The starting design was a 68-residue minibinder that laid two helices against ribosome-binding factor A from Bradymonadales.

Here is the target: MAHSKRGYKRSTRVAQQLHEVIAMLLLSDVDDPRVQKVQVISVEVSPDLTNAKIFYVMLDQREADPKTQAGLERIEGYLKHEIGKQLDLRYMPHLTFIYDESVERGRHMDELLSNLDIPEEDV

And here is the starting binder: NPEIARVLFLMEEFRRFFRQSVARMTRMAEEKGGREGEEIYATIRKLRRAFEKREREFERMLRELRAQ

Folding the sequences together gives this model.
Amino acid sequence: MAHSKRGYKRSTRVAQQLHEVIAMLLLSDVDDPRVQKVQVISVEVSPDLTNAKIFYVMLDQREADPKTQAGLERIEGYLKHEIGKQLDLRYMPHLTFIYDESVERGRHMDELLSNLDIPEEDV
Amino acid sequence: NPEIARVLFLMEEFRRFFRQSVARMTRMAEEKGGREGEEIYATIRKLRRAFEKREREFERMLRELRAQ
């Protein structure tokens, strides 16, 4: 528990750095059509800095797509190589690409709550 | 239209992320100066061109959805 405070600060900084580098690489350096429509929504890094979850959606599709997932996994080595060149990481975290279903669920819930005029924070 | 609302949401999130990233990189470039600073500015220009391309893609998607 006490170790989480220091790990939390570093993991948050690493997550922000990873988000920026990965989003930039996908936006400007990758031409694979399977990943061209990917938008990284957030990155979470474990407190011990060994695992990074890369949450993403596609611009033109509201469901997970195995072809896009395979495309992201195919370029993981390239991404790690570029990340290692741009960031001074002690160890390269394992990258896990996760389709962010909360984007679709969150928007649906917000619409329902807005129509009912009930503050979601009252609970 | 829920499809239009979704595209607008992703577009706003993308713009926010881009602005924050450029601001951070600009500060870093000013702190480094010299060749390293110039390399960072070159990266910012590359990223801005890619951002503008994605912005045109968002605008195209919106036009197509509104034409339906």

Along the binder's first helix, E3 and R6 reached the target's loop around R62, L10, F14 and F17 rested on the neighboring strands and helix, and R24 formed a salt bridge with target E20. The second helix ran from K46, paired with target D29, to E57, paired with target K37, while F58 and M61 leaned on target L59.

All the structures and binding effects we'll discuss were computed, and it would take experiments to confirm them. Each trial mutated the best binder so far, which I'll call the parent, and was compared with it.

Trial 1 was L47A/F58N, at residues that lay against target M24 and L59, respectively. The pair was predicted to be neutral, so the parent stayed. A47 touched target M24 and L27, and N58 still met target L59. With nearby contacts rearranging, neither large hydrophobic side chain seemed essential.

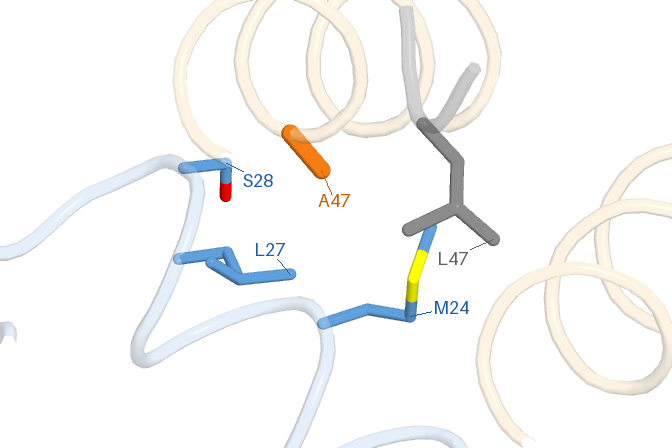
L47A beside target M24, L27 and S28, with the old side chain in gray, the new one in orange and target residues in blue. The close-ups each come from a single predicted structure, whose polar contacts are dashed; the text follows the consensus of the predictions, so the two can differ.

In trial 2, F14Q replaced a ring that rested on target L27. The calculation favored it, and this became the parent. Q14 only grazed target A23, M24, L27 and Q39, but binder S21 and R24 gained hydrogen bonds to target E20 and Q86, respectively. Removing the bulky ring may have let that end of the helix settle, although binder L10 left target V57 and L59.

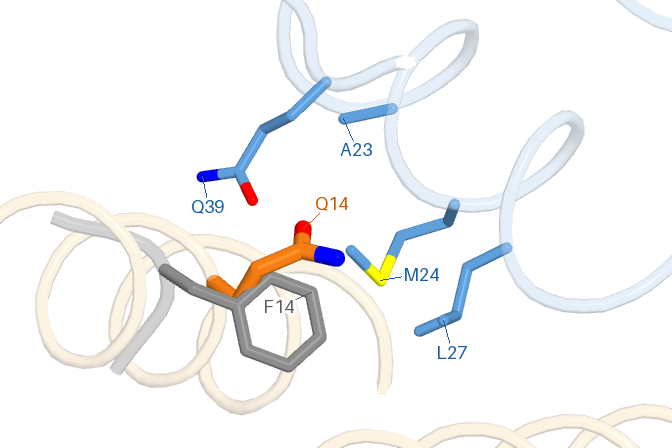
F14Q among target A23, M24, L27 and Q39.

Trial 3, R6H, changed an arginine that hydrogen-bonded to the backbone of target M58, lay along target R62 despite their like charges, and paired with target E104. The variant ranked lower. H6 touched target V103 instead, probably lacking both the reach and the charge to do the arginine's work.

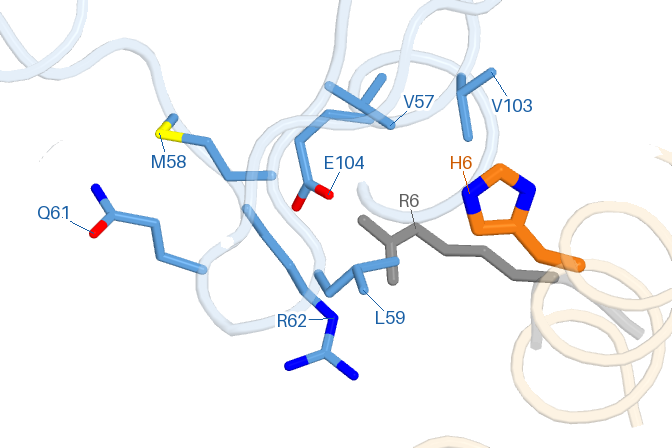
R6H with target M58, R62, V103 and E104.

Binder F9, by then resting on target L112, was mutated in trial 4, F9R. This brought a predicted loss. R9 merely brushed target V103, and binder S21 and R24 gave up their recently acquired hydrogen bonds. The ring's hydrophobic contact may have helped position the whole helix.

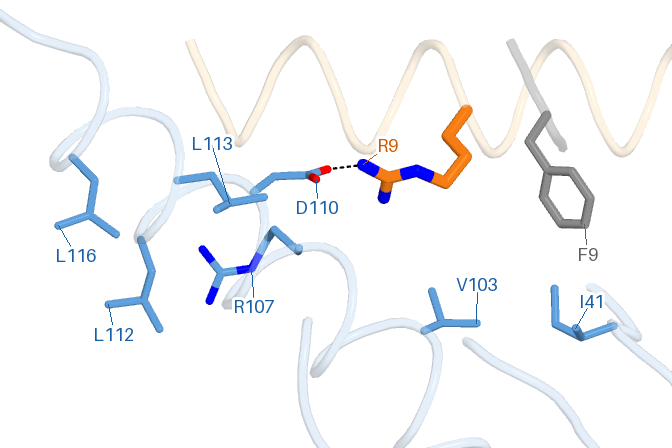
F9R near target V103, L112 and L113.

Trial 5 was F18L, at a residue in only faint contact with target M24. The result was expected to be a weaker binder. L18 found no lasting partner, and the same hydrogen bonds from binder S21 and R24 disappeared. So phenylalanine may have mattered indirectly, by supporting its neighbors.

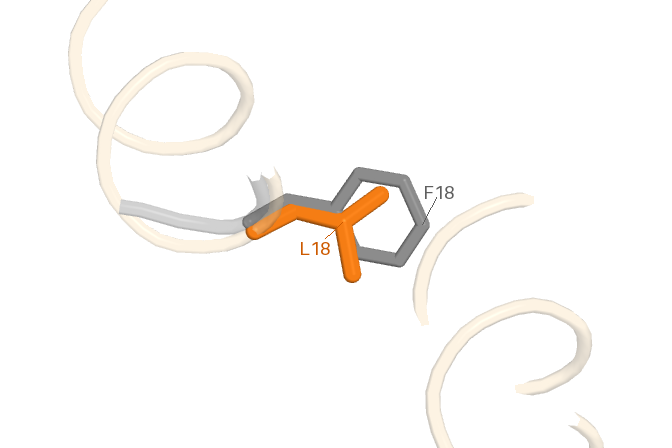
F18L, with the old binder laid onto the new pose and no target residue near enough to draw.

Trial 6, R6D, returned to the arginine that engaged target M58, R62 and E104. The calculation disfavored it. D6 did form a salt bridge with target R62, but the links to target M58 and E104 were gone. Turning a repulsion into an attraction apparently could not repay what arginine had supplied.

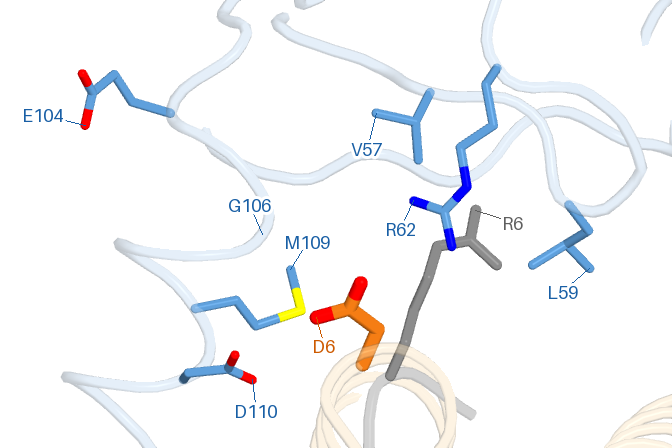
R6D with target L59, R62 and E104.

Trial 7 combined E3Q/L10N/E57S. The glutamates had paired with target R62 and K37, while L10 lay against target Q39 and shared a backbone hydrogen bond with it. The predicted loss was large, and the binder could no longer be placed reliably. Removing charge pairs along with a hydrophobic side chain plausibly undermined this end of the interface, though no single mutation could be blamed.

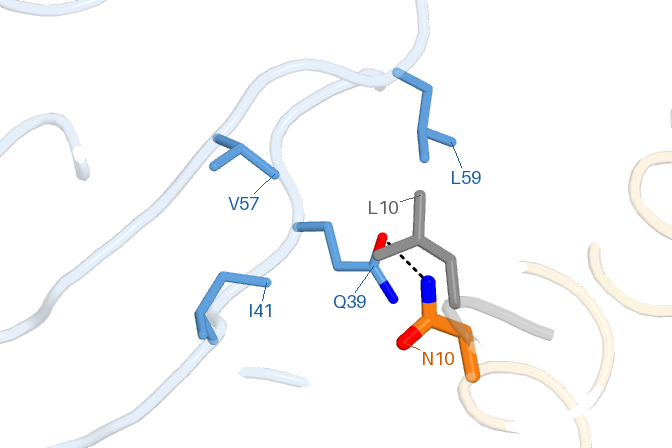
L10N near target Q39, I41, V57 and L59.

In trial 8, A5E/Q14T/T43R changed residues with little direct involvement: A5 grazed target L113, Q14 skimmed the patch around target L27, and T43 had no stable contact. This variant ranked higher, and all three mutations were carried forward. R43 formed a salt bridge with target E82, T14 remained in light contact, and E5 had no lasting partner. The new charge pair is an appealing explanation, but it was not tested alone.

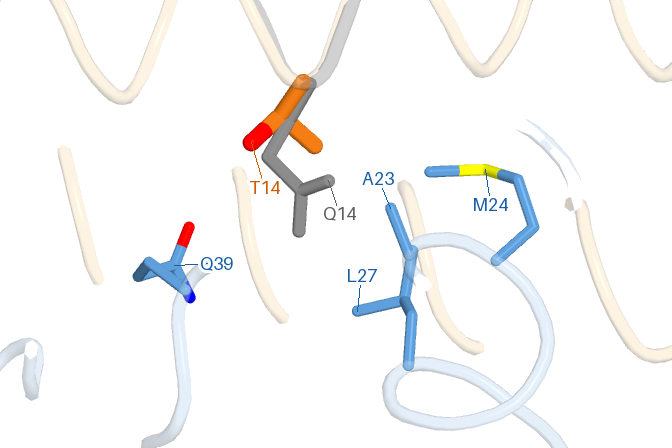
Q14T among target A23, M24, L27 and Q39.

Trial 9, S21K, replaced a serine tucked against target E20 and hydrogen-bonded to it. The mutation was predicted to be strongly deleterious. K21 reached target M24 and Q86, but the binder shifted, and its R6 lost hold of target M58 and R62. A long side chain probably did not fit where the helices approached so closely.

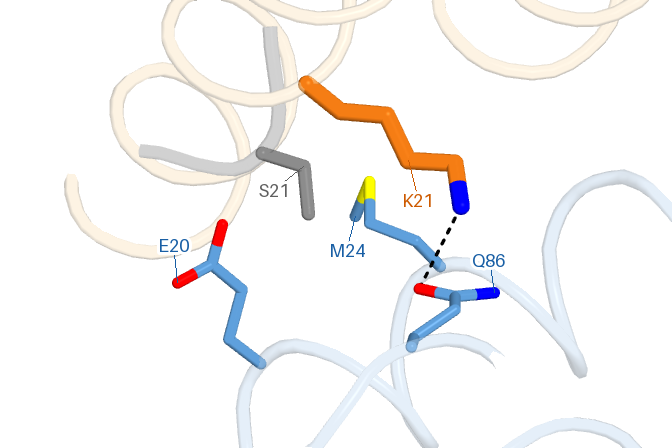
S21K with target E20, M24 and Q86.

Trial 10 was E12G/S21A/R43K. E12 had no regular partner, S21 bonded to target E20, and R43 paired with target E82. The combination ranked lower. A21 touched target E20 and M24 without hydrogen bonding, while K43 kept the salt bridge but sat near the like charge of target K85. That repulsion, the missing hydroxyl or a helix loosened by glycine could each have contributed.

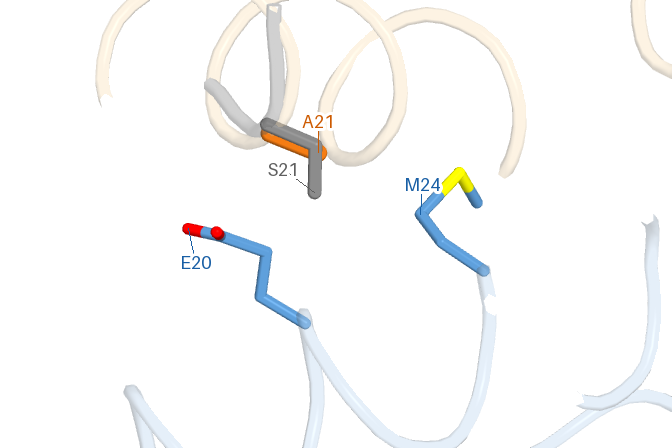
S21A beside target E20 and M24.

In trial 11, R24L changed the arginine that paired with target E20 and hydrogen-bonded to target Q86. A much weaker binder was predicted. L24 scarcely reached target E20, and binder Q20 and S21 also lost contacts with that glutamate. The arginine's charged tip seemed to hold this polar cluster together.

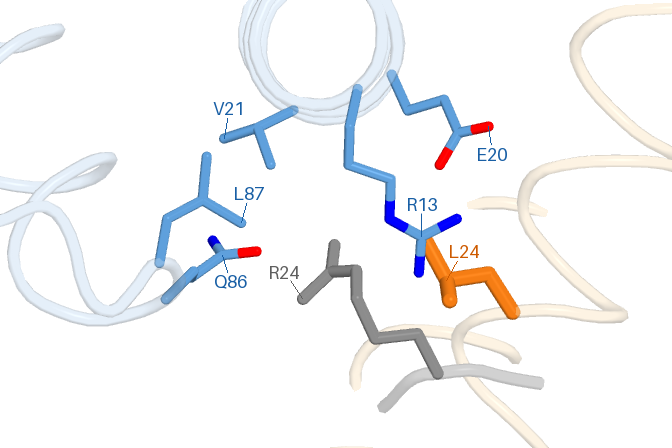
R24L near target E20, Q86 and L87.

Trial 12, F18M/Q20R, altered the ring that brushed target M24 and a glutamine lying on target E20. The calculation strongly disfavored the pair. M18 made no lasting contact, and R20 hardly met target E20 despite the opposite charge. Losing the ring may have hurt, as with F18L, but its share could not be separated.

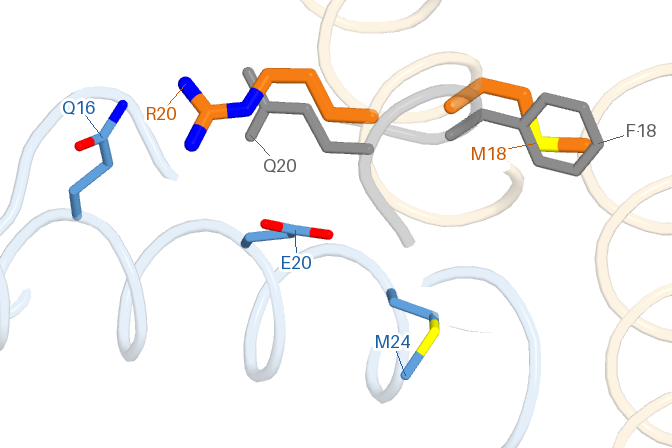
Q20R and F18M with target Q16, E20 and M24.

Trial 13 was R24S, again at the arginine linking target E20 and Q86. It ranked far below the parent. S24 had no stable contact, the pose moved, and binder S21 lost its backbone hydrogen bond with target E20. Since neither leucine nor a small polar residue could substitute, the position probably needed length and positive charge.

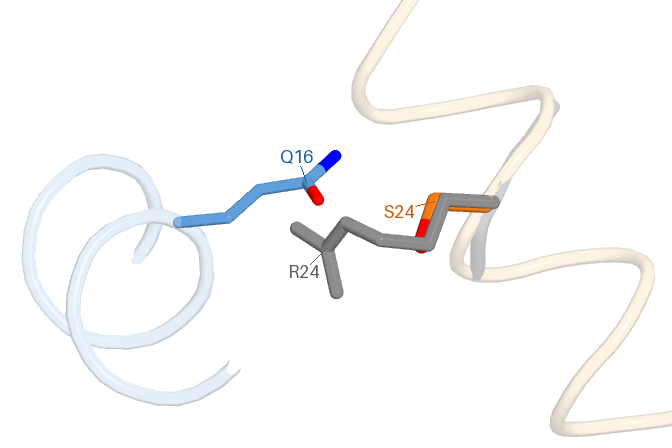
R24S and target Q16, with the old binder laid onto the new pose.

Trial 14 brought together E5D/F9R/E57G. In the parent, E5 had no steady partner, F9 grazed target I41, and E57 paired with target K37. The outcome was a large predicted loss. R9 lay against target L113, but neither D5 nor G57 engaged the target, and binder R6 lost contacts with target M58 and R62. The missing salt bridge and a glycine within the helix were plausible costs, and F9R had already been disfavored alone.

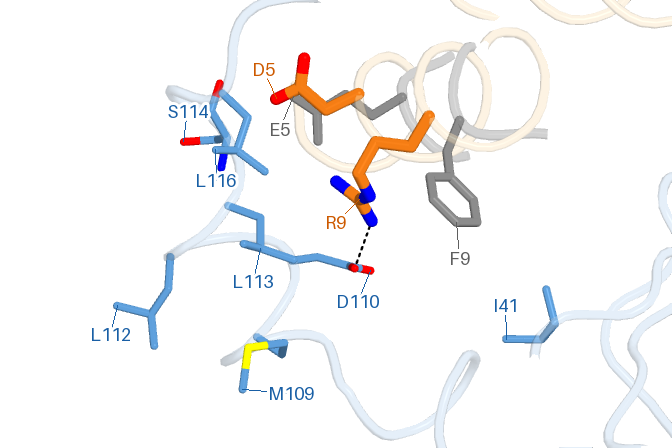
F9R and E5D near target I41, M109, L112 and L113.

Trial 15, E3V, changed a glutamate that by then only skimmed target R62. It was predicted to be deleterious. V3 skimmed the same residue, so the contacts did not explain the result, though a longer-range attraction between the charges may have been lost.

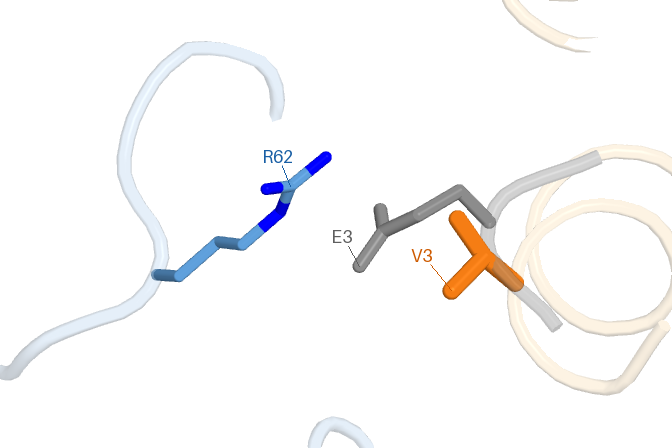
E3V beside target R62.

In trial 16, K46F/E57S replaced a lysine lightly touching target S28 and D29 and the glutamate paired with target K37. This variant was expected to bind much more weakly. F46 settled on target S28, which binder L47 no longer contacted, and S57 found no partner. Every variant lacking E57 had ranked far lower, suggesting that its charge mattered, although each carried other mutations too.

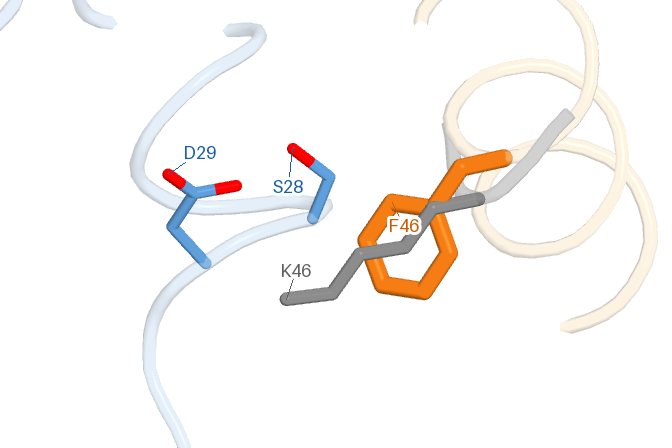
K46F beside target S28 and D29.

Trial 17 was F17L/Q20L. F17 had covered target H19, E20 and M24, and Q20 lay on target E20. The pair gave a predicted gain and entered the parent. L17 kept target H19 and E20, L20 stayed on target E20, and binder F18 now pressed against target M24. A smaller residue at 17 may have made room for F18, and leucine suits helices, but neither mutation was tried separately.

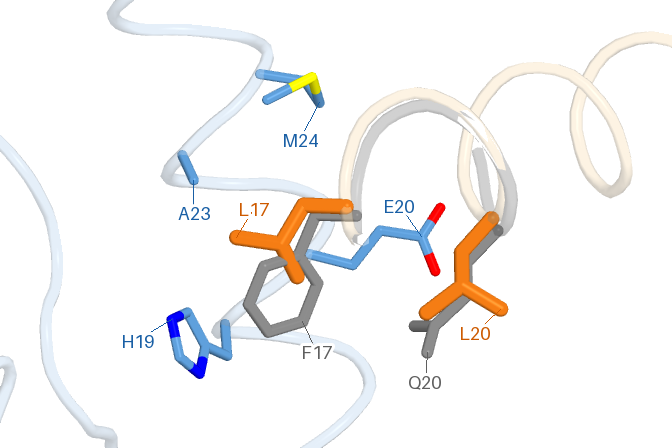
F17L and Q20L with target H19, E20, A23 and M24.

Trial 18, R16D/R54V, changed two arginines. R16 just brushed target H19, whereas R54 stretched across target L27 and L59 and hydrogen-bonded to the backbone of target Q36. The variant was heavily disfavored by the calculation, which found no dependable placement for it. R54 had more contacts to lose, making it the likelier cause, though the charge reversal at 16 could also have mattered.

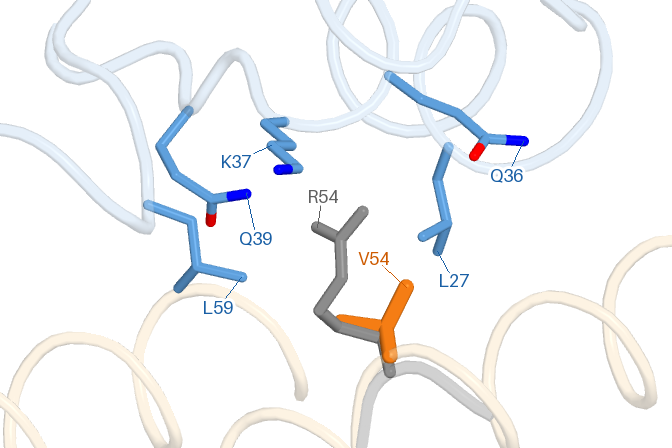
R54V near target L27, Q36 and L59, with the variant laid onto the earlier design's pose.

Trial 19 was E5I/L47N, where E5 grazed target V123 and L47 rested on target M24 and S28. It ranked about level with the parent, which was kept. I5 met target M109 and L113, and N47 hydrogen-bonded to target S28, while binder S21 lost a hydrogen bond to target E20. The gains and losses may simply have canceled.

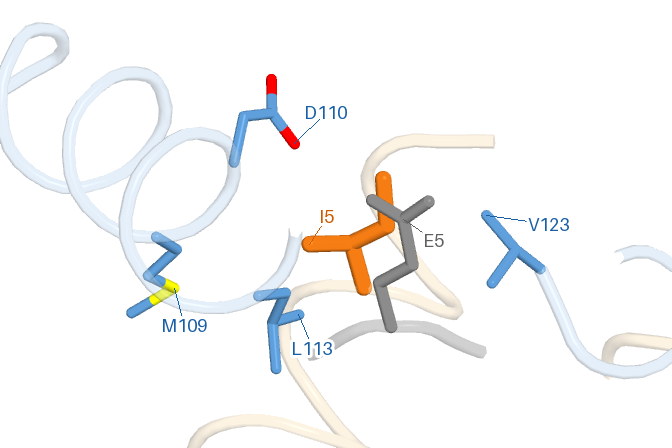
E5I near target M109, L113 and V123.

The best design overall was therefore the one from trial 17. It carried A5E/F14T/F17L/Q20L/T43R relative to the start, ranked far above it, and had a confidently predicted interface.

Here is its sequence: NPEIERVLFLMEETRRLFRLSVARMTRMAEEKGGREGEEIYARIRKLRRAFEKREREFERMLRELRAQ

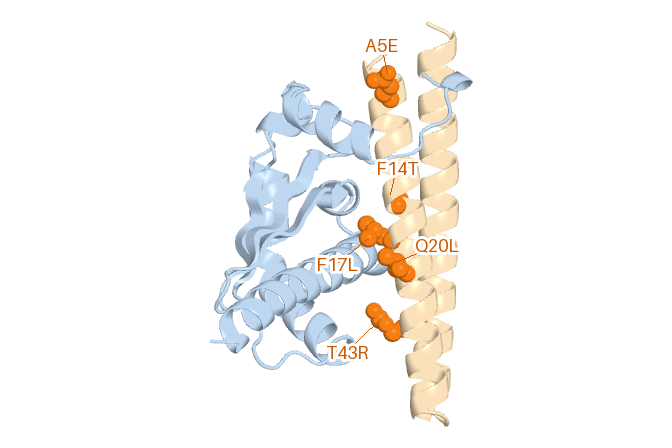
The final complex, with the target in pale blue, the binder in pale orange and side chains that differ from the start as orange spheres.

So what did this target want from a binder? Around target E20 and Q86, the predictions favored arginine at binder position 24 and a small hydrogen-bonding serine at 21. Toward the other end of that helix, they favored arginine at 6 to reach the target's backbone and E104, glutamate at 3 near target R62, and phenylalanine at 9 against target M109, L112 and L113. In between, they preferred a modest polar residue at 14 and phenylalanine at 18, with leucines at 17 and 20 supported as a pair.

The remaining evidence came from combined mutations and was less certain. It favored keeping binder L10 against target Q39, R43 near target E82, R54 across target L27 and L59, and glutamate at 57, which paired with target K37 in earlier parents but lay on target L59 in the final model. Binder positions 5, 47 and 58 appeared more forgiving.

Above all, the predictions argued against shortening the arginines at 6 and 24, crowding position 21, returning a bulky ring to 14, or giving up the rings at 9 and 18, even when the replacement offered a new contact of its own.